The starting design was a 69-residue minibinder that laid two helices against UPF0102 protein E7326_03090 from Clostridia. Every structure and outcome described here came from computer modelling, and none was measured at the bench.

Target sequence: MSGSDIVRVGLLGEMIALAALRRKGMKLVCRRYRGGSGEIDLVMQDGKTLVFTEVKYRPMGRVGDGLHAVMQDKRRRLRSAAAHYLAAHPGQLADVRFDCVEVTRAGIRHVKNAF

Starting binder sequence: SFREYEKKLGKLSYIYTRLEEIRDELAERAKYSPAYKKIFERVKSLMDRVFDEMEKLLSELEKAEEKER

A model of the two together, with the target as the first chain:
Amino acid sequence: MSGSDIVRVGLLGEMIALAALRRKGMKLVCRRYRGGSGEIDLVMQDGKTLVFTEVKYRPMGRVGDGLHAVMQDKRRRLRSAAAHYLAAHPGQLADVRFDCVEVTRAGIRHVKNAF
Amino acid sequence: SFREYEKKLGKLSYIYTRLEEIRDELAERAKYSPAYKKIFERVKSLMDRVFDEMEKLLSELEKAEEKER
């Protein structure tokens, strides 16, 4: 499987989330950062805060407690990748935050400090 | 090409987020005004149509990449 197949699976959710965050005044730092034991869908800058963002794409609208059930392992992997990112950029003295953006047909839900 | 599809998807993603903001701005007024409620429902319908178009473009991108193999 090529990397383009993986990109297509997540592309729509990521693009919608990015557009939504940009409209809130956040700036894109990088996309799909891989490091440590995990991945970060979007690394964003929100003023002086560096925001590590997980994008959840749920076009069928199954929003509920399911987010709850996988959060602990995802939290660990996201934080591992974030630590790797910060180690690779040692001069950065920003506050950090971990957000989730859920994308559905009904809209976008941005949860600050979700992890 | 992939870049053409990504550009179109980016523009539609922007439009989708703008429609959502407009929908949210209308939500309170729609509770108390039949005129605003009609506009609110039309914005929701447009959001659904934009989402459908984005899904259609993603499907077309997948088919185009398969033909390039």

The binder's first helix lay along a target helix, with Leu9, Ser13 and Thr17 facing the target's Met15, Ile16, Ala19 and Ala20. The binder's Tyr16 and Glu20 hydrogen-bonded to the target backbone between Thr104 and Ile108. On the second helix, Phe51 and Met54 supplied nonpolar contacts, while acidic side chains paired with the target's Arg8 and Arg105.

The first step changed threonine 17 to valine, and predicted affinity was higher. The threonine had rested on the target's Ala19, Ala20 and Ile108; valine kept both alanines and touched the target's Arg23. Valine has nearly the same shape as threonine, with a methyl in place of the hydroxyl, which probably suited this nonpolar patch. The substitution was carried forward.

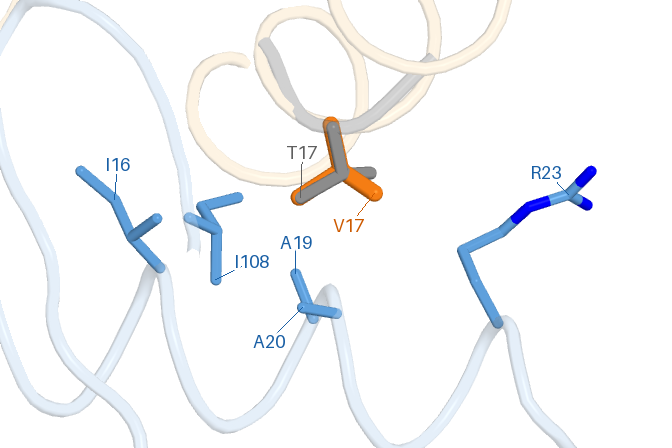
Threonine 17 to valine near the target's Ala19, Ala20, Arg23 and Ile108, with the old side chain gray, the new one orange and target residues blue. These views use one predicted model apiece and draw its polar contacts as dashes; the text goes by what most predictions agree on, which may be fewer bonds.

Changing valine 17 to glutamine gave a large predicted loss. The variant could not be placed on the target with confidence, so there were no reliable new contacts to compare. A long, polar side chain was plausibly a poor match for the alanine surface that valine had covered.

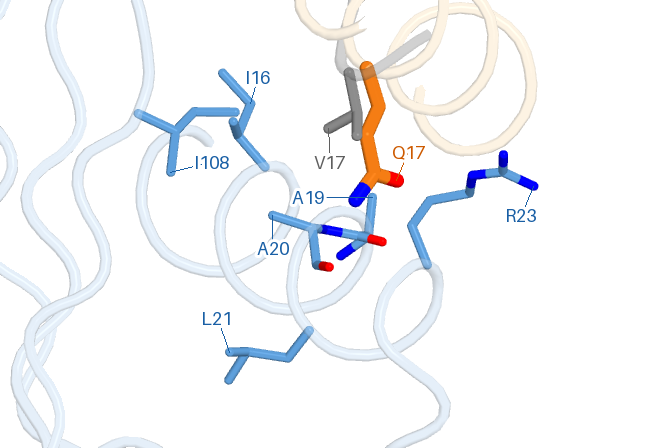
Valine 17 to glutamine, laid onto the earlier design's pose, near the target's Ala19, Ala20 and Arg23.

Next, glutamate 62 to aspartate was predicted to impair binding severely. Glutamate had packed against the target's Arg8, whereas aspartate only grazed it, and the binder's Phe51 lost contact with the target's Pro59. The charge was unchanged, which suggested that side-chain length mattered in this pose.

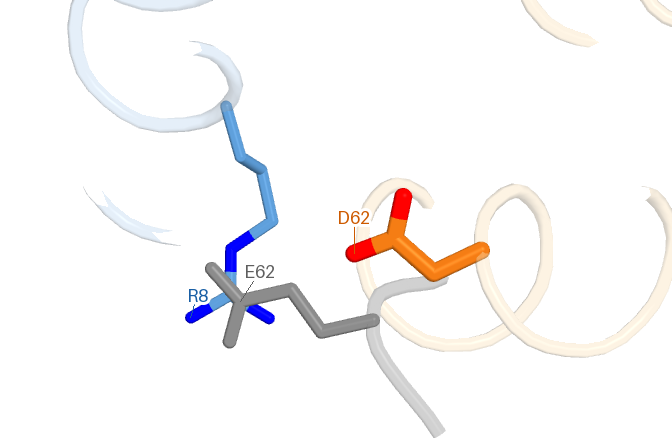
Glutamate 62 to aspartate beside the target's Arg8.

With glutamate 21 to aspartate and aspartate 52 to leucine, the modelled interface deteriorated sharply. Position 21 kept its salt bridge to the target's Arg23, but Leu52 could only lean on the target's Arg105, where aspartate had paired with its charge. Several packing contacts elsewhere also disappeared. The missing salt bridge was a likely cost, although neither substitution was tested alone.

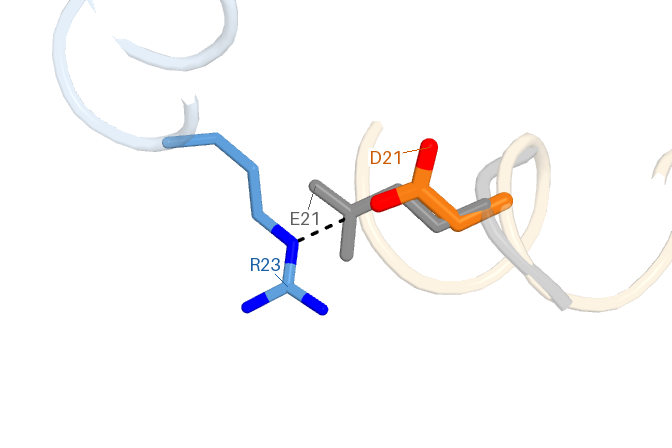
Glutamate 21 to aspartate beside the target's Arg23.

Valine 17 to alanine was far inferior by the score. Alanine still touched the target's Ala19 and Ala20 but no longer reached its Arg23. Together with the threonine and glutamine results, this suggested that the site needed a compact nonpolar side chain with enough bulk to fill it.

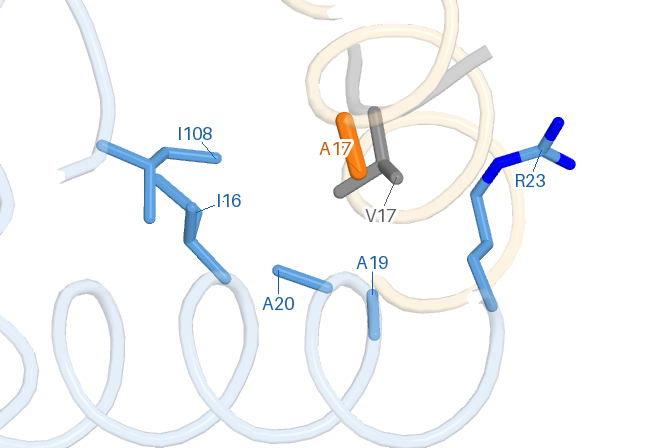
Valine 17 to alanine near the target's Ala19, Ala20 and Arg23.

When leucine 9 to phenylalanine was combined with leucine 58 to isoleucine, predicted affinity was lower. Phe9 kept the contact with the target's Met15 and added Leu11, while Ile58 stayed on the target's Arg8 and traded Leu11 for Leu12. The contacts gave no clear reason for the decline.

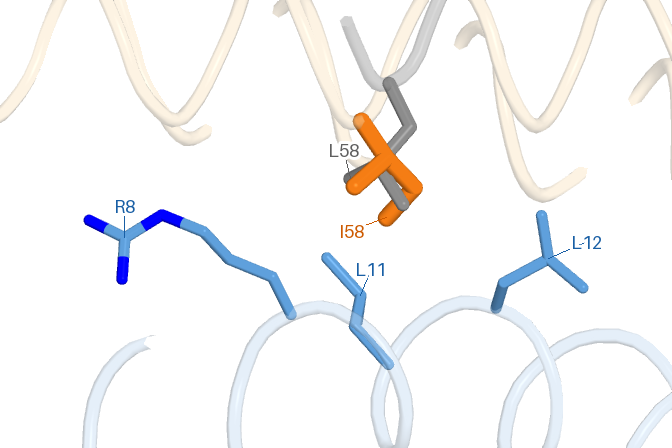
Leucine 58 to isoleucine near the target's Arg8, Leu11 and Leu12.

The following step, glutamate 20 to asparagine with leucine 58 to histidine, brought a predicted gain. Asn20 preserved the packing on the target's Gly107 and Ile108 and the hydrogen bond to the Ile108 backbone. Leu58 had lain against the target's Arg8 and Leu11; His58 packed on Val9, Leu11 and Leu12 and hydrogen-bonded to the backbone of Gly10 and Leu12. The binder's Phe2 and Glu65 also engaged the target's Val9.

Histidine offers both a flat ring and polar nitrogens, a plausible match for a loop with exposed backbone, though its contribution could not be separated from that of Asn20. Both substitutions joined Val17 in the best design so far.

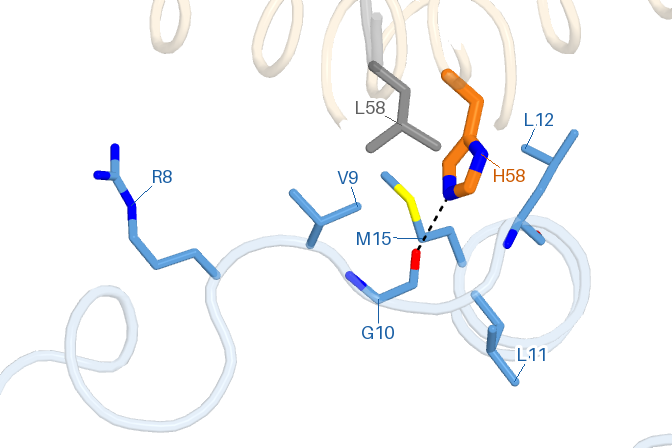
Leucine 58 to histidine beside the target's Val9, Gly10, Leu11 and Leu12.

Leucine 9 to phenylalanine, now paired with leucine 61 to alanine, was predicted to impair binding. Phe9 touched the target's Leu12 and Met15 just as leucine had. Ala61, however, gave up the contact with the target's Val9, and the binder's His58 lost both that residue and its bond to the Leu12 backbone. A looser hold on the loop may have been responsible.

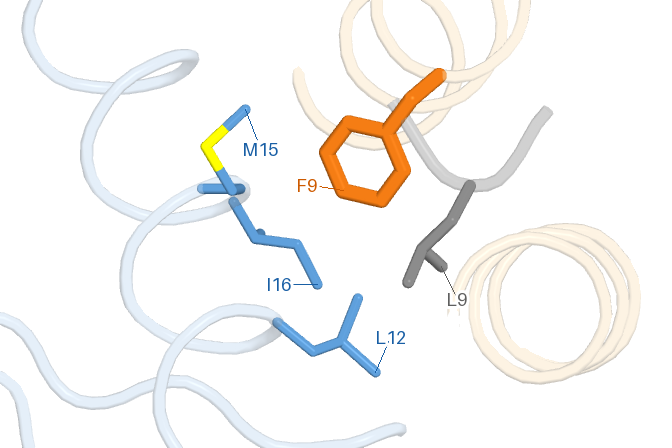
Leucine 9 to phenylalanine near the target's Leu12, Met15 and Ile16.

Glutamate 68 to lysine left predicted affinity about the same. A salt bridge to the target's Arg8 vanished, and lysine found no lasting partner. An ion pair at the end of a helix, probably exposed to water, can contribute little. The best design so far stayed as it was.

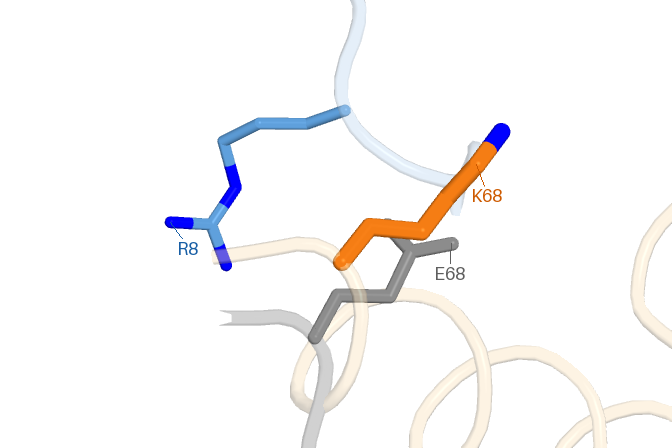
Glutamate 68 to lysine near the target's Arg8.

Phenylalanine 2 to leucine together with glutamate 68 to leucine was roughly level by the score and was not kept. Phe2 had packed on the target's Arg8 and Val9, and Glu68 had paired with Arg8, but neither leucine made a persistent contact. Both ends of the binder therefore seemed peripheral.

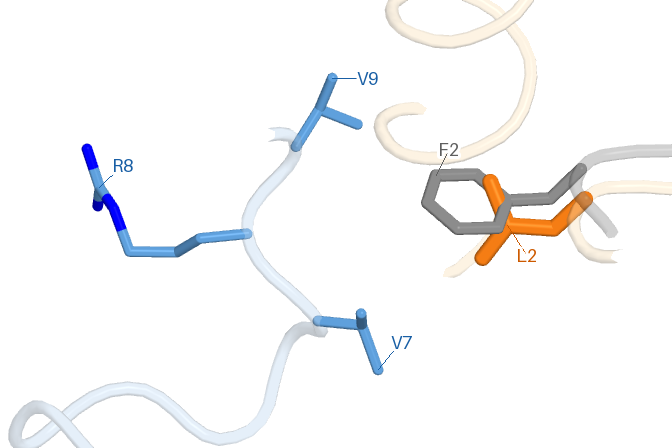
Phenylalanine 2 to leucine near the target's Val7, Arg8 and Val9.

A large predicted loss followed tyrosine 14 to phenylalanine with methionine 47 to tryptophan. Tyr14 had packed on the target's Arg23, which phenylalanine hardly touched. Met47 had only skirted the target's Ala106 and Gly107, whereas tryptophan packed on both and on Arg105. Meanwhile, the binder's Tyr16 lost its hydrogen bonds to the backbone of Arg105 and Gly107. The bulky ring may have gained contact at its neighbor's expense, though the change at position 14 could also have contributed.

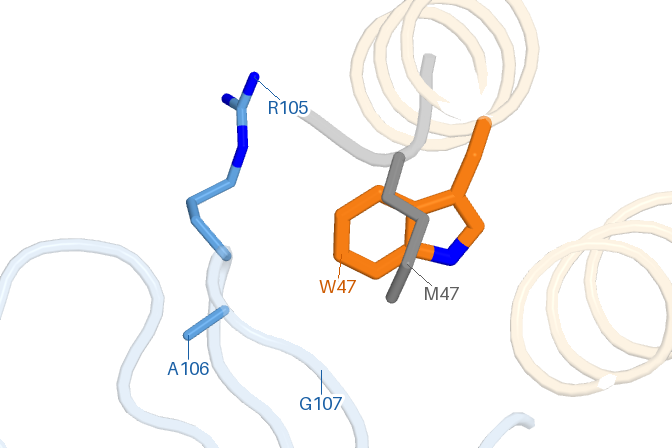
Methionine 47 to tryptophan beside the target's Arg105, Ala106 and Gly107.

Serine 13 to threonine plus glutamate 21 to aspartate made little predicted difference, and neither was retained. Threonine packed on the target's Ile16, which serine had only brushed, and Asp21 kept the salt bridge to the target's Arg23. This tolerance of Asp21 pointed toward Leu52 as the costlier member of the earlier pair, without proving it.

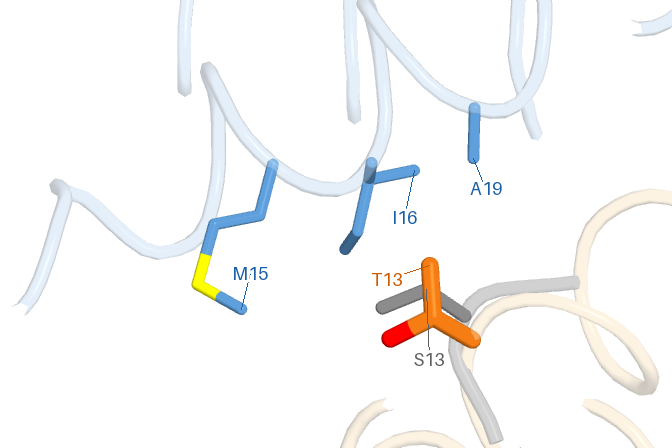
Serine 13 to threonine near the target's Met15, Ile16 and Ala19.

The modelled interface deteriorated with asparagine 20 to glutamine and glutamate 62 to aspartate. Gln20 reproduced asparagine's contacts. Glu62 had by now been only lightly touching the target's Val9, and Asp62 formed a salt bridge with the target's Arg8. However, the binder's Phe2 and His58 both left Val9, and His58 lost its bond to the Gly10 backbone. The new ion pair apparently did not compensate.

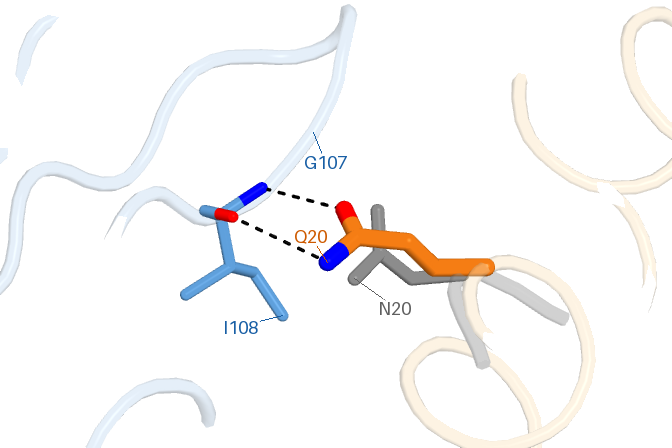
Asparagine 20 to glutamine beside the target's Gly107 and Ile108.

Leucine 9 to methionine with leucine 61 to aspartate was inferior by the score. Methionine kept the contacts with the target's Leu12 and Met15. Asp61 exchanged packing on the target's Val9 for a salt bridge to Arg8, and the binder's Phe2 and His58 also came away from Val9. Covering that valine seemed more valuable than pairing with the arginine.

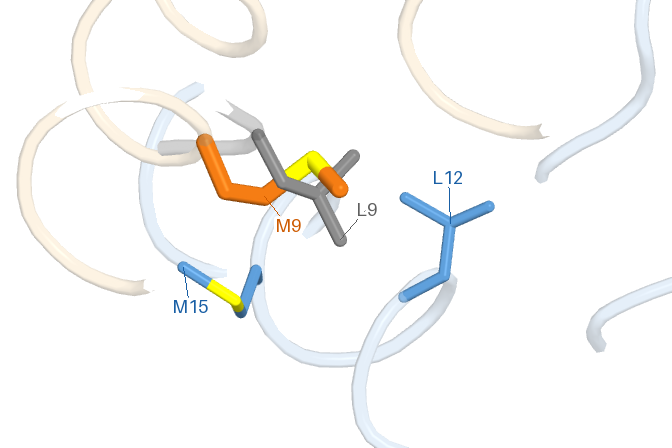
Leucine 9 to methionine near the target's Leu12 and Met15.

Valine 17 to glutamine was tried again on the current design, and predicted affinity was much lower. Glutamine retained the target's Ala20, Arg23 and Ile108 but lost Ala19. Farther away, the binder's His58 lost its contacts with the target's Val9 and Gly10, suggesting that a poor fit at position 17 could shift the whole binder.

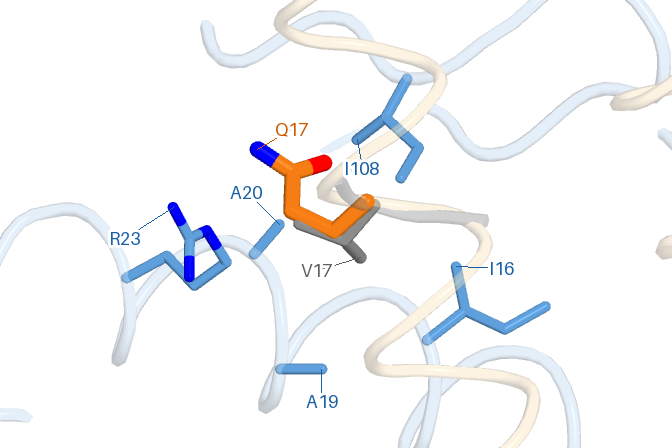
Valine 17 to glutamine near the target's Ala19, Ala20, Arg23 and Ile108.

Asparagine 20 to serine produced a predicted loss. Serine scarcely touched the target's Gly107 and Ile108 and lacked the hydrogen bond to the Ile108 backbone. Glutamate, asparagine and glutamine had all made that bond, so serine was probably too short.

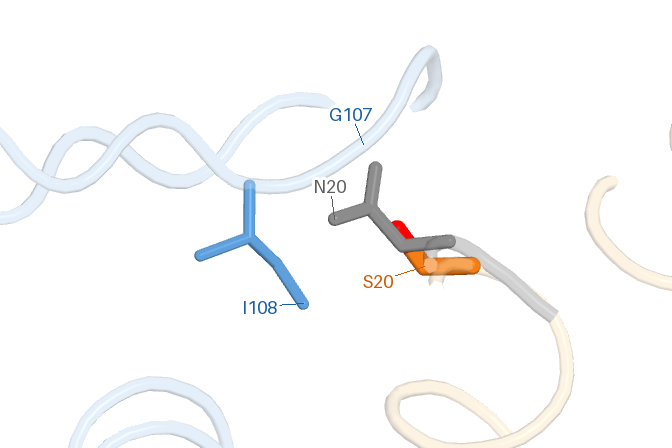
Asparagine 20 to serine beside the target's Gly107 and Ile108.

Serine 13 to isoleucine with glutamate 55 to glutamine was predicted to improve binding. Where serine had made only glancing contact, isoleucine packed on the target's Met15 and Ile16. Glu55 had rested on the target's Leu12, while Gln55 lay loosely near Leu12, Tyr57, Pro59 and Arg105. Fuller nonpolar packing at position 13 was a reasonable explanation, but removing the charge at 55 may also have helped. Both substitutions were carried forward.

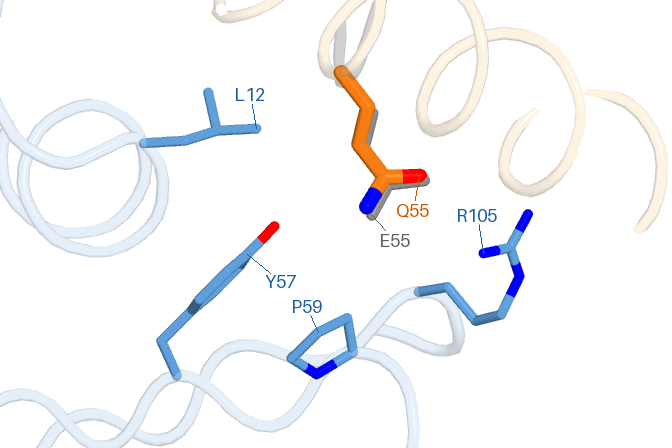
Glutamate 55 to glutamine near the target's Leu12, Tyr57, Pro59 and Arg105.

For arginine 18 to lysine with methionine 47 to tyrosine, predicted affinity was lower. Arg18 had held its positive charge close to the target's Arg23, and lysine, also positive, packed against that residue. Unlike the lightly engaged methionine, Tyr47 hydrogen-bonded to the backbone of the target's Arg105 and Gly107, but the binder's Tyr16 lost those same bonds. As with tryptophan, an aromatic ring at 47 appeared to compete with Tyr16, although it was never tested alone.

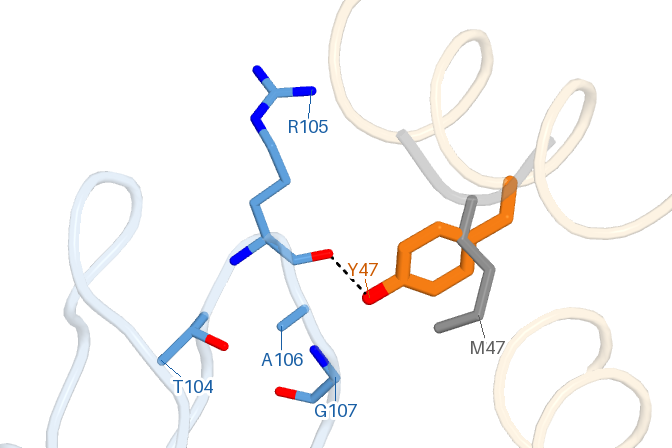
Methionine 47 to tyrosine beside the target's Thr104, Arg105, Ala106 and Gly107.

Glutamate 25 to arginine left the modelled interface essentially unchanged and was not adopted. Neither side chain made sustained contact with the target, which probably explained why reversing the charge mattered so little.

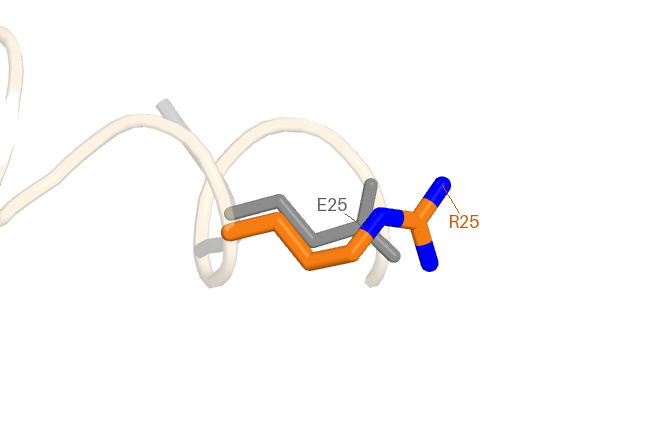
Glutamate 25 to arginine, with no target residue close enough to be drawn.

The best design overall combined serine 13 to isoleucine, threonine 17 to valine, glutamate 20 to asparagine, glutamate 55 to glutamine and leucine 58 to histidine. It was far superior to the starting design by the score, and its interface was predicted with confidence.

Final binder sequence: SFREYEKKLGKLIYIYVRLNEIRDELAERAKYSPAYKKIFERVKSLMDRVFDEMQKLHSELEKAEEKER

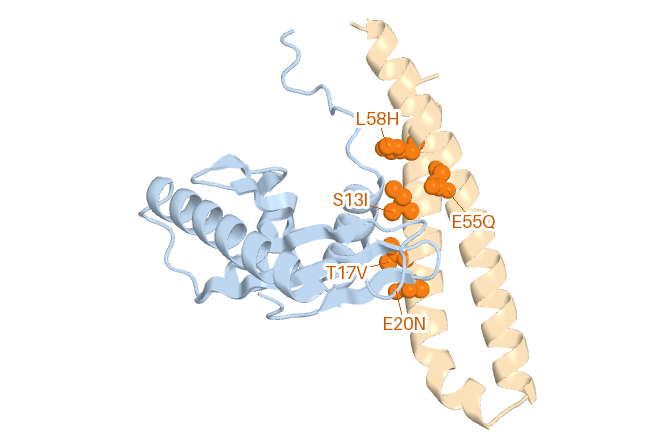
The whole final complex, with the target pale blue, the binder pale orange and the side chains that differ from the start as orange spheres.

The predictions favored a binder that covered the target's helix from Met15 to Ala20 with branched nonpolar side chains, most clearly valine at 17 and, with less certainty, isoleucine at 13. Along the target backbone from Thr104 to Ile108, they favored an undisturbed Tyr16 and a polar residue at 20 long enough to form a hydrogen bond. At the target's loop around Val9, the preferred designs had histidine at 58 and leucine at 61. They also retained the binder's Leu9, Phe51 and Met54 for packing, Glu21 opposite the target's Arg23, and Asp48 and Asp52 opposite its Arg105.

The predictions disfavored alanine or glutamine at binder position 17, serine at 20 and aspartate at 62, as well as variants with aromatic rings at 9 or 47 or leucine at 52. Positions 2, 25 and 68 tolerated the changes tried. Above all, the modelling gave no reward for new contacts that displaced Tyr16's backbone bonds or traded packing on the target's Val9 for a salt bridge to its Arg8.